Reshaping a nanobody against dephospho-CoA kinase

The target is dephospho-CoA kinase from Opitutae, the enzyme that completes coenzyme A synthesis. The sequence shown may be one domain of it.

Target: MSRQKKIFQGLLESDSLAMITSMCPFPGKSVVGLTGGIACGKSAALEIFLKNGWEAISTDQLAAEILATDQTVREQLLGRWKNEVFDERGIVDKRRIAEIVFTEARERSWLEGVLHPLIREAWREKIKSTDQSLFVVEIPLLFENDLQSHFVRTISLFASRELQHQRLLERGLSDHQANARIDSQMAPERKAELADVVLLGSGSLEFLERQVLLFLNAFSEKQPQP

Starting nanobody: QVQLVESGGGLVQAGGSLRLSCAASGSISSLLSVGWYRQAPGKQREVVATSNSDGTTNYADSVKGRFTISRDNDKNTVDLQMNNLKPEDTADYYCRATKEKFPSLFKDYWGQGTQVTVSS

Folding the sequences together gives this model.
């Protein structure tokens, strides 16, 4: 489903009031969705946006925070997996959860069902509750979960599978672990086909920064004119 | 939060040896990986060697057989022994640590670097 989108804040020129109200989930704000395959450069891009005055929200960071602190989620973990995913002090053992969800697709789907509504509520509320008007939201599974309609633009970071694999090995994952993580997501090529903008995460940090700056310049020039 | 401080860089003649040391402000045994990267002037930063939590090590092809990475979990240090140095090894050397926060959320920490110059 492809509706256009446009960033928002059109005034005066147009008589498309119904279309504007139906297509603007965050009135007065520009919210960009950022995705890409694992190890394709999403965190670096997020930092560059932050340096340029955007508020940056990482949904993986929200997930980690929810797993560590949310009592309702804790009760659901205990009901599903008993003490298997808690250490001797009763604290959630994130490594043990990772072992379960990366080897058992049914368990991964269950945990996603628990977390995704909470994550979505958290980042949407953060956007609504602050005075900032420029947001970038990092969502690794943006297209897998059909979230594109929340954003005025979507960006996908791209890197080859070989580079993803190399970067994950450099981070200390085994060959098996790296392949399992890569295969758990939509291929970067498919994300690139679906996104409004593709940034190459295969070059230097300076090259990525230049690409983000080009996006920001084009983004501000394409804002609706009064 | 992990702070990393490198030491041991300097000037050395080709064929010589240096030992770089990286001191961490916290336990390195809980990290997914610790390792060394380098960046020559005008070039991209590249991996030199990594020491992973599962006990494995990895080396760039250009340094295999000449460099050895080792860790000391009691002292929270990661060392790089560099033997048979070549002018091509001239670079700023950086210590890197990686922590996985789950599910695939990685946090990388970098030191400030130590310069190695290999003269011919």
């Amino acid at each position: 489903m492809s509706r256009q989108k446009k960033i928002f804040q059109g005034l005066l020129e147009s008589d498309s009031l119904a279309m504007i109200t139906s297509m603007c989930p965050f009135p007065g704000k520009s919210v960009v969705g950022l995705t890409g395959g694992i190890a394709c450069g999403k965190s670096a891009a997020l930092e560059i946006f932050l340096k340029n005055g955007w508020e940056a929200i990482s949904t993986d960071q929200l997930a980690a925070e929810i797993l560590a602190t949310d009592q309702t989620v804790r009760e659901q973990l205990l009901g599903r997996w008993k003490n298997e995913v808690f250490d001797e002090r009763g604290i959630v053992d994130k490594r043990r959860i990772a072992e379960i969800v990366f080897t058992e697709a049914r368990e991964r789907s269950w945990l996603e069902g628990v977390l995704h509504p909470l994550i979505r509520e958290a980042w949407r509320e953060k956007i609504k509750s602050t005075d900032q008007s420029l947001f970038v939201v990092e969502i690794p599974l943006l297209f897998e979960n059909d979230l594109q309609s929340h954003f005025v633009r979507t960006i996908s970071l791209f890197a080859s599978r070989e580079l993803q694999h190399q970067r994950l090995l450099e981070r200390g994952l085994s060959d098996h672990q790296a392949n399992a993580r890569i295969d758990s997501q939509m291929a970067p090529e498919r994300k690139a086909e679906l996104a409004d903008v593709v940034l190459l995460g295969s070059g230097s940090l300076e090259f990525l920064e230049r690409q983000v700056l080009l996006f920001l310049n084009a983004f501000s020039e394409k804002q609706p004119q009064p | 939060q992990v702070q990393l401080v490198e030491s041991g860089g300097g000037l050395v003649q080709a064929g010589g040896s240096l030992r770089l040391s990286c001191a961490a402000s916290g336990s390195i045994s809980s990290l997914l990986s610790v390792g060394w990267y380098r960046q020559a002037p005008g070039k991209q930063r590249e991996v030199v060697a990594t020491s992973n939590s599962d006990g494995t090590t990895n080396y760039a092809d250009s340094v295999k057989g000449r460099f050895t990475i080792s860790r000391d979990n009691d002292k929270n240090t990661v060392d790089l022994q560099m033997n048979n140095l070549k002018p091509e090894d001239t670079a700023d050397y950086y210590c890197r640590a990686t922590k996985e926060k789950f599910p695939s959320l990685f946090k990388d920490y970098w030191g400030q670097g130590t310069q190695v110059t290999v003269s011919s």

The site is largely helical and mixes charged target residues, including Asp60, Lys94, Arg171 and Arg181, with nonpolar ones such as Ile38 and Leu168. The starting nanobody meets it with all three CDR loops and part of its framework. Numbering is sequential along each chain and follows no antibody scheme. All structures and outcomes here come from computation, not measurement.

1. Q: What do the binder's CDR3 replacements S104Y and L105S do? A: The pair is far superior to the start by the score and becomes the running best. Binder Tyr104 gives up serine's hydrogen bond to target Arg181, bonds to Ser184, and adds packing against the target's Phe102, Pro140, Leu141 and Gln185. Binder Ser105 hydrogen-bonds to target Asp60 and Glu138, where leucine only rested against Asp60 and Gln61. A ring plausibly suits the nonpolar patch and a hydroxyl the acids, but their contributions cannot be separated.

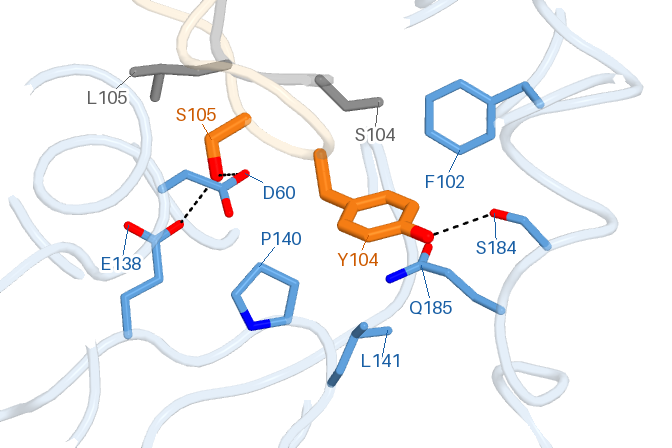
S104Y and L105S, with old side chains gray, new ones orange, and target residues including Asp60, Phe102, Glu138 and Pro140 blue. Here and below, any dashes link polar atoms that lie close in one sampled model; the text follows the consensus of the predictions, so the two can differ.

2. Q: How does the running best respond to L31K in CDR1 with T98W and K101N in CDR3? A: By the score, this step is far inferior. Binder Lys31 loses leucine's backbone hydrogen bond to target Arg95, and binder Asn101 loses lysine's bond to target Ser58. The binder's Trp98 still lies against target Arg171, but its Leu32 and Asn52 lose their packing on that stretch. Crowding by tryptophan or repulsion between Lys31 and the target's Arg95 could contribute.

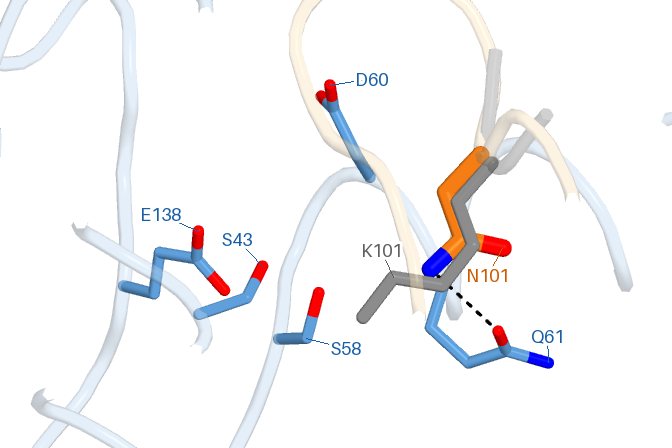
K101N beside target Ser58, Asp60, Gln61 and Glu138.

3. Q: What follows from S29K and L32Y in CDR1 with E100T in CDR3? A: The variant is far inferior by the score, and its placement on the target is uncertain. Beforehand, binder Ser29 grazes target Arg95, binder Leu32 lies against target Arg171 and Leu173, and binder Glu100 forms a salt bridge with target Arg181. Threonine cannot keep that charge pair, which may matter, but there are no reliable new contacts to interpret.

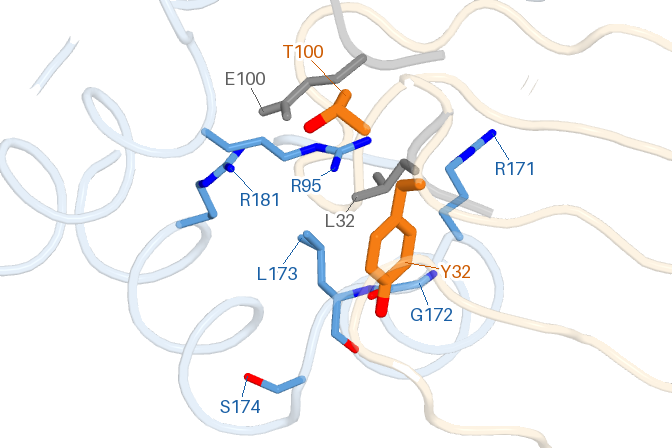
L32Y and E100T laid onto the earlier design's pose, near target Arg95, Arg171, Leu173 and Arg181.

4. Q: How does P103L, alone in CDR3, fare? A: It is superior by the score and is carried forward. Like proline, binder Leu103 touches target Phe102 and bonds through its backbone to target Arg181. It also reaches the target's Ala98 and Val101 and adds a backbone hydrogen bond to target Asp60. Leucine offers both a longer nonpolar side chain and the backbone NH that proline lacks, and either may explain the gain.

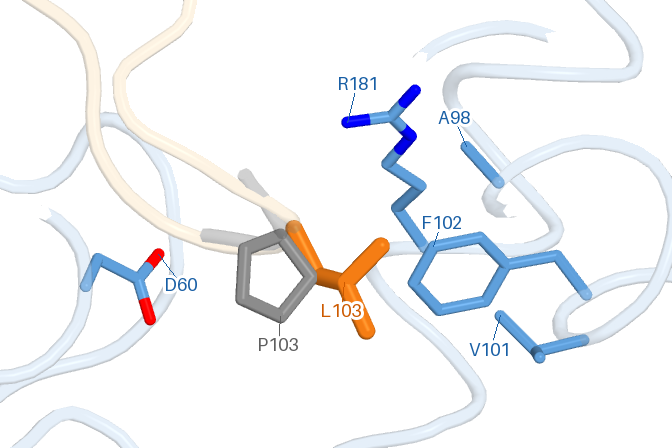
P103L among target Asp60, Ala98, Val101, Phe102 and Arg181.

5. Q: What is the effect of K101L and F106L in CDR3? A: The score is about level, so the running best stands. Binder Leu101 loses lysine's hydrogen bond to target Ser58 and salt bridge with Glu138, while binder Leu106 leaves target Ile38 but stays on Leu168 and Arg171. New hydrogen bonds join binder Ser33 to the target's Arg171 backbone and binder Tyr104 to target Glu112, perhaps offsetting the losses.

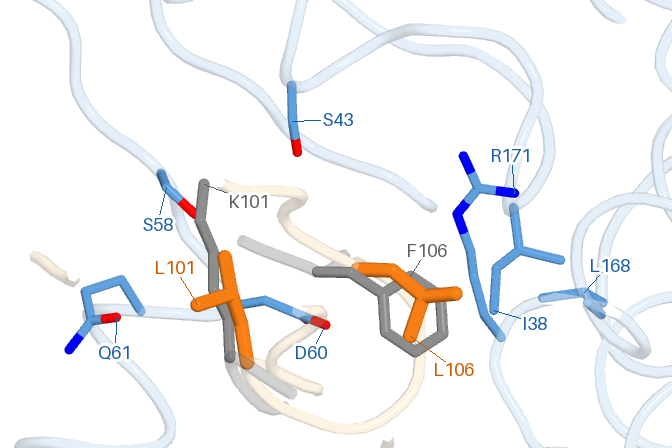
K101L and F106L with target Ile38, Ser58, Asp60, Leu168 and Arg171.

6. Q: What happens when F102G removes a CDR3 side chain? A: The score hardly moves, and the replacement is not kept. Binder Phe102 contacts a broad target surface including Ala63, Leu67, Ile97, Leu111 and Leu115, whereas glycine only brushes the target's Asp60 and Ala64. Meanwhile, binder Glu100 switches its salt bridge from target Arg181 to Arg95. The contacts do not explain why so much packing is dispensable.

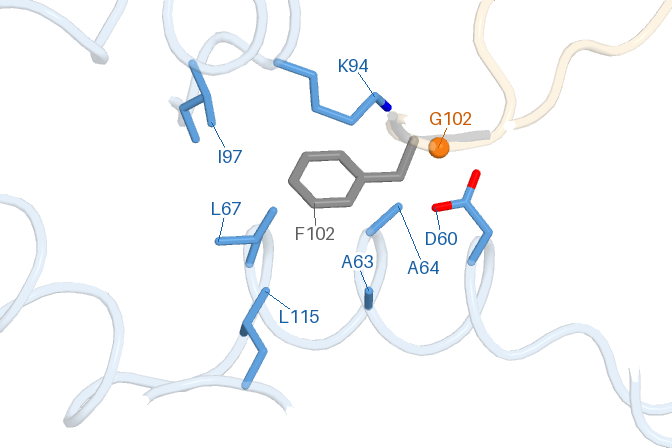
F102G facing target Asp60, Ala63, Leu67, Ile97 and Leu115.

7. Q: What does K101L do by itself? A: It roughly ties the running best by the score and is set aside. Binder Leu101 still lies against target Asp60 and Gln61 and keeps the backbone bond to Lys94. Lysine's polar links to target Ser58 and Glu138 disappear, suggesting that they bring little net benefit, possibly because burying a charge has its own cost.

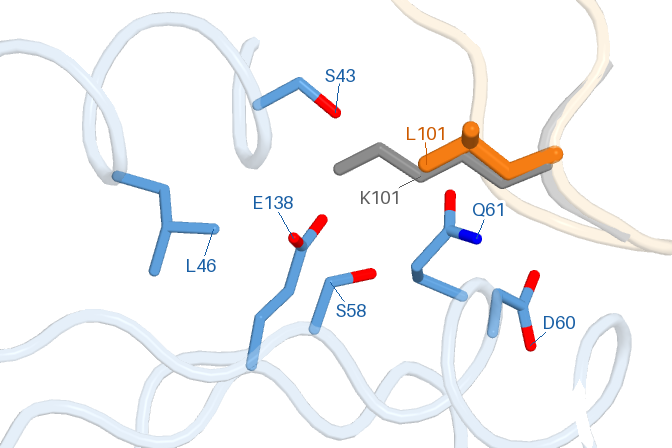
K101L near target Ser58, Asp60, Gln61 and Glu138.

8. Q: How do N52E in CDR2 and R96K in CDR3 compare with the running best? A: Together they are far inferior by the score. Binder Arg96 sits close to the like-charged target Arg171, while lysine makes no lasting contact. Binder Glu52 stays against target Gly172, but hydrogen bonds from binder Leu31 to target Arg95 and binder Tyr37 to target Glu170 vanish. A new acid near the target's Glu170 may be unfavorable, though neither replacement is tested alone.

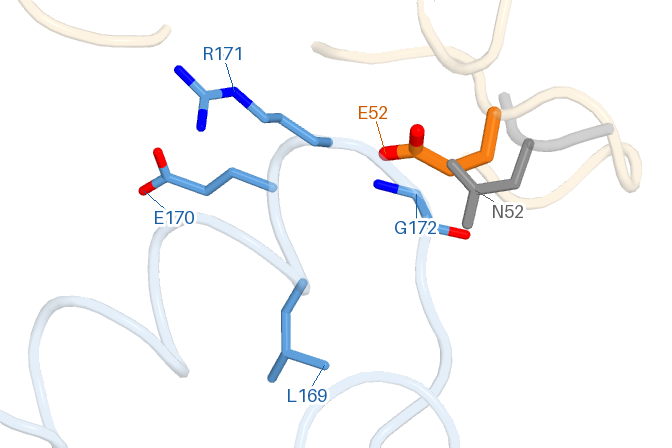
N52E beside target Leu169, Glu170, Arg171 and Gly172.

9. Q: What comes of S33Y in CDR1 with T98Q and E100Y in CDR3? A: This step is far inferior by the score, with no dependable model of the complex. In the running best, binder Ser33 and Thr98 both touch target Arg171, and binder Glu100 pairs with target Arg181. Larger side chains may crowd the first arginine while the second loses its acidic partner, but the cause remains unresolved.

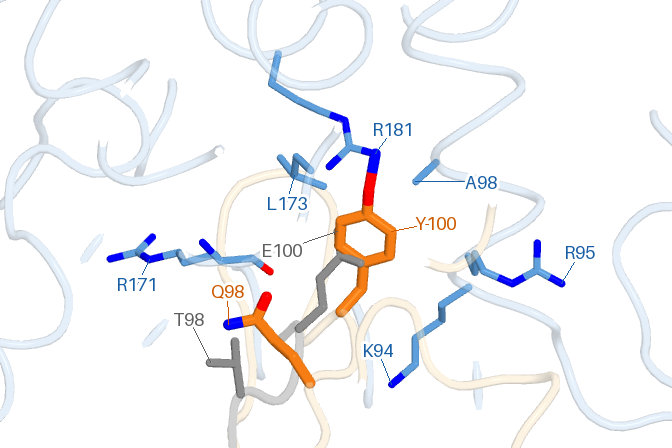
E100Y and T98Q with target Lys94, Arg95, Arg171 and Arg181.

10. Q: How does CDR3 take the charged replacements F102E and L103R? A: The score rates the result far inferior. Binder Glu102 keeps only target Asp60 and Ala63 from phenylalanine's contacts. Binder Arg103 gains a salt bridge with target Glu112 but leaves Ala98 and Val101. Since glycine is tolerated at binder position 102, losing the ring is an unlikely explanation. More plausibly, charges sit poorly on this partly nonpolar surface, especially an acid beside target Asp60.

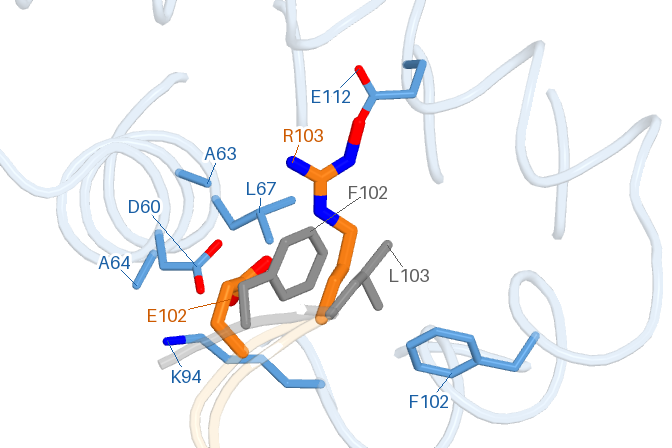
F102E and L103R among target Asp60, Ala63, Phe102 and Glu112.

11. Q: What does F106L do by itself? A: It is about equal by the score, leaving the running best unchanged. Binder Leu106 preserves phenylalanine's packing against target Ile38, Leu168 and Arg171 and its backbone bond to Ser43. An aliphatic side chain therefore seems sufficient here. Binder Ser33 again gains a hydrogen bond to the target's Arg171 backbone, while binder Leu31 and Ser53 lose theirs to target Arg95.

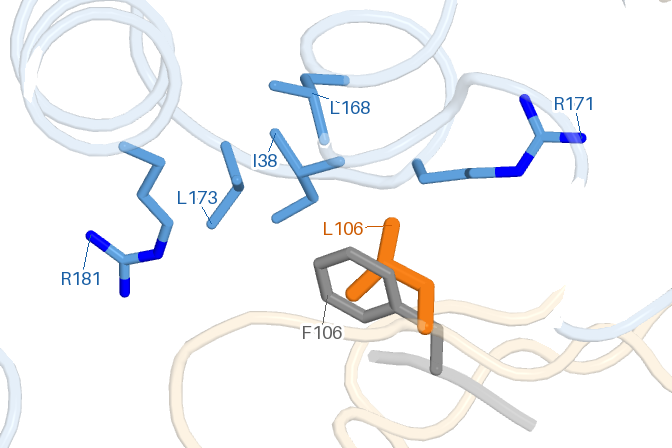
F106L against target Ile38, Leu168 and Arg171.

12. Q: Where do E100D, F102Y and S105Y, all in CDR3, leave the design? A: They leave it far inferior by the score. Binder Asp100 retains the salt bridge with target Arg181 but loses the backbone bond to Lys94, and binder Tyr102 loses contact with target Lys94, Ile97 and Leu111. Binder Tyr105 touches target Asp60 and Gln61 without serine's hydrogen bonds, much like the starting leucine. Bulk at that position is a reasonable suspect, though it is not isolated.

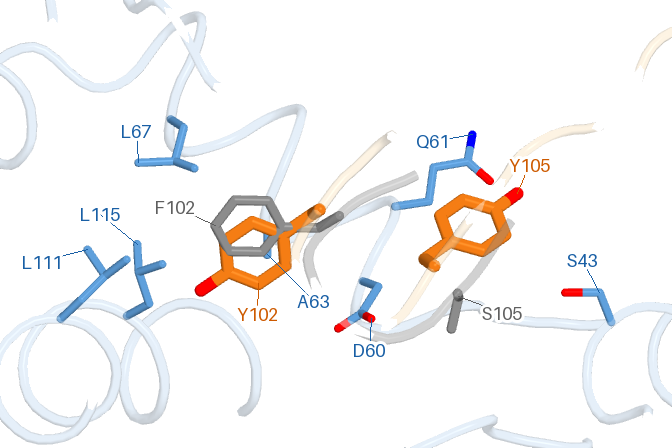
F102Y and S105Y near target Asp60, Gln61, Leu67 and Leu115.

13. Q: What happens when S33A in CDR1 accompanies K101L and F106L? A: The combination is inferior by the score. The two leucines make the same contacts as in step 5, which comes out level, so the difference points to S33A. Binder Ala33 still touches target Arg171 but has no hydroxyl to bond with its backbone, as serine does in that step. That missing bond probably accounts for the decline.

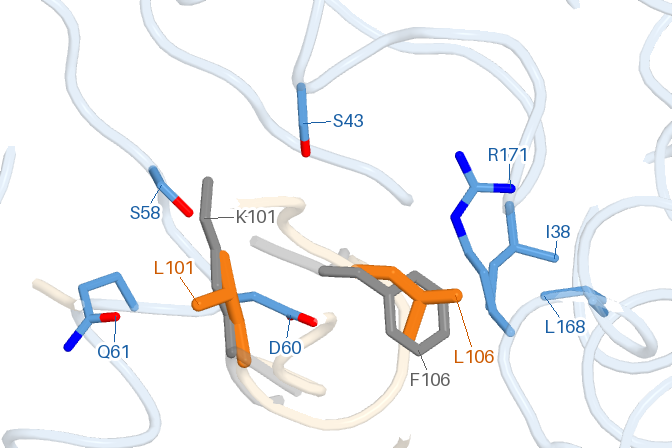
K101L and F106L beside target Ser43, Asp60, Leu168 and Arg171.

14. Q: What results from L31F in CDR1 together with F102G and F106L? A: Superior by the score, this variant becomes the running best. Binder Phe31 only skims target Arg95, where leucine makes a backbone bond. Binder Gly102 trades the ring's packing for a backbone bond to target Asp60. Binder Leu106 shifts from target Leu168 to Leu173, and its backbone bond moves from target Ser43 to Arg171. Smaller side chains may let CDR3 settle differently. However, F102G and F106L are each neutral alone and L31F is not isolated, so no single replacement earns the credit.

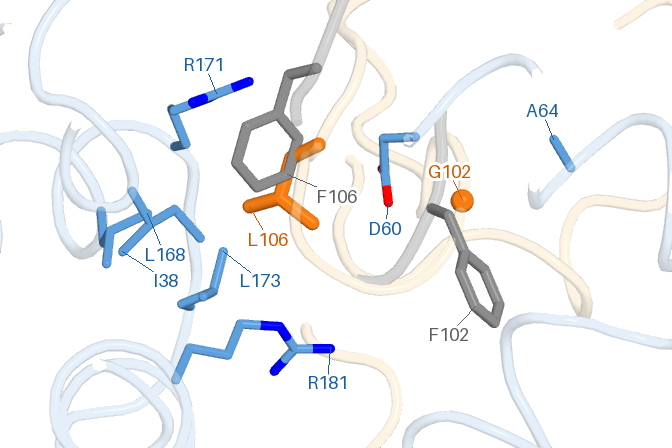
F102G and F106L with target Ile38, Asp60, Arg171 and Leu173.

15. Q: How does L32Y fare alone in CDR1? A: It is inferior by the score and is dropped. Binder Tyr32 touches target Arg95 and Leu173 just as leucine does. Yet binder Ser33 loses its hydrogen bond to the target's Arg171 backbone and its contact with Gly172, and binder Tyr37 loses its bond to the target's Glu170 backbone. The larger ring may nudge these neighbors out of position.

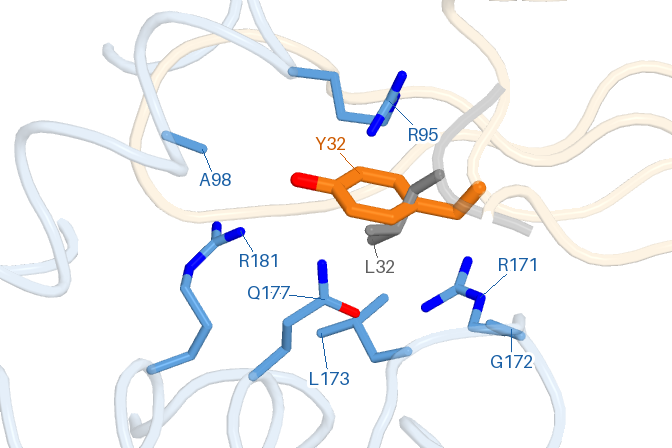
L32Y near target Arg95, Arg171, Gly172 and Leu173.

The best design overall comes from step 14 and carries L31F, F102G, P103L, S104Y, L105S and F106L. It is far superior to the start by the score, and its interface is predicted with confidence.

Final nanobody: QVQLVESGGGLVQAGGSLRLSCAASGSISSFLSVGWYRQAPGKQREVVATSNSDGTTNYADSVKGRFTISRDNDKNTVDLQMNNLKPEDTADYYCRATKEKGLYSLKDYWGQGTQVTVSS

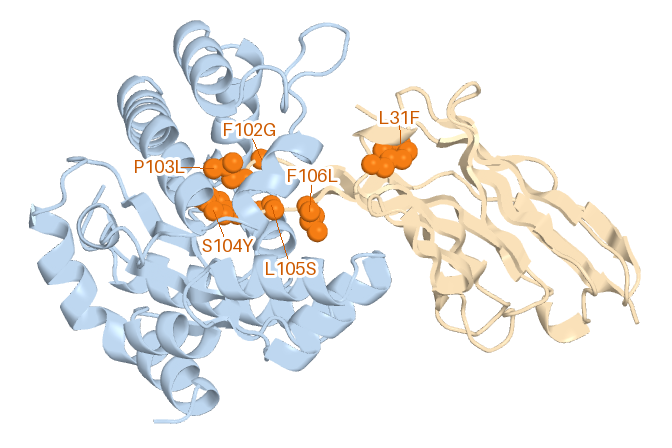
The whole final complex, with the target pale blue, the binder pale orange, and side chains that differ from the start as orange spheres.

The predictions favor a CDR3 whose backbone at positions 102 to 105 hydrogen-bonds to target Asp60. They favor a nonpolar binder Leu103, which ends up against target Leu111 and Leu115, and an aromatic binder Tyr104 over target Pro140 and Leu141, paired with a small, polar binder Ser105. Binder position 101 accepts lysine or leucine, 102 phenylalanine or glycine, and 106 phenylalanine or leucine.

Around that core, the favored models keep acidic binder Glu100 and Asp108 against the target's arginines. They also keep binder Leu32, with the hydroxyls of binder Ser33 and Tyr37, along the target's Glu170 to Leu173 stretch. The predictions argue against tyrosine at binder position 32 and, in the background tested, alanine at 33. With less certainty, because these replacements come in groups, they also discourage charges at 102 and 103, bulk at 98 or 105, removal of the acid at 100, and N52E with R96K.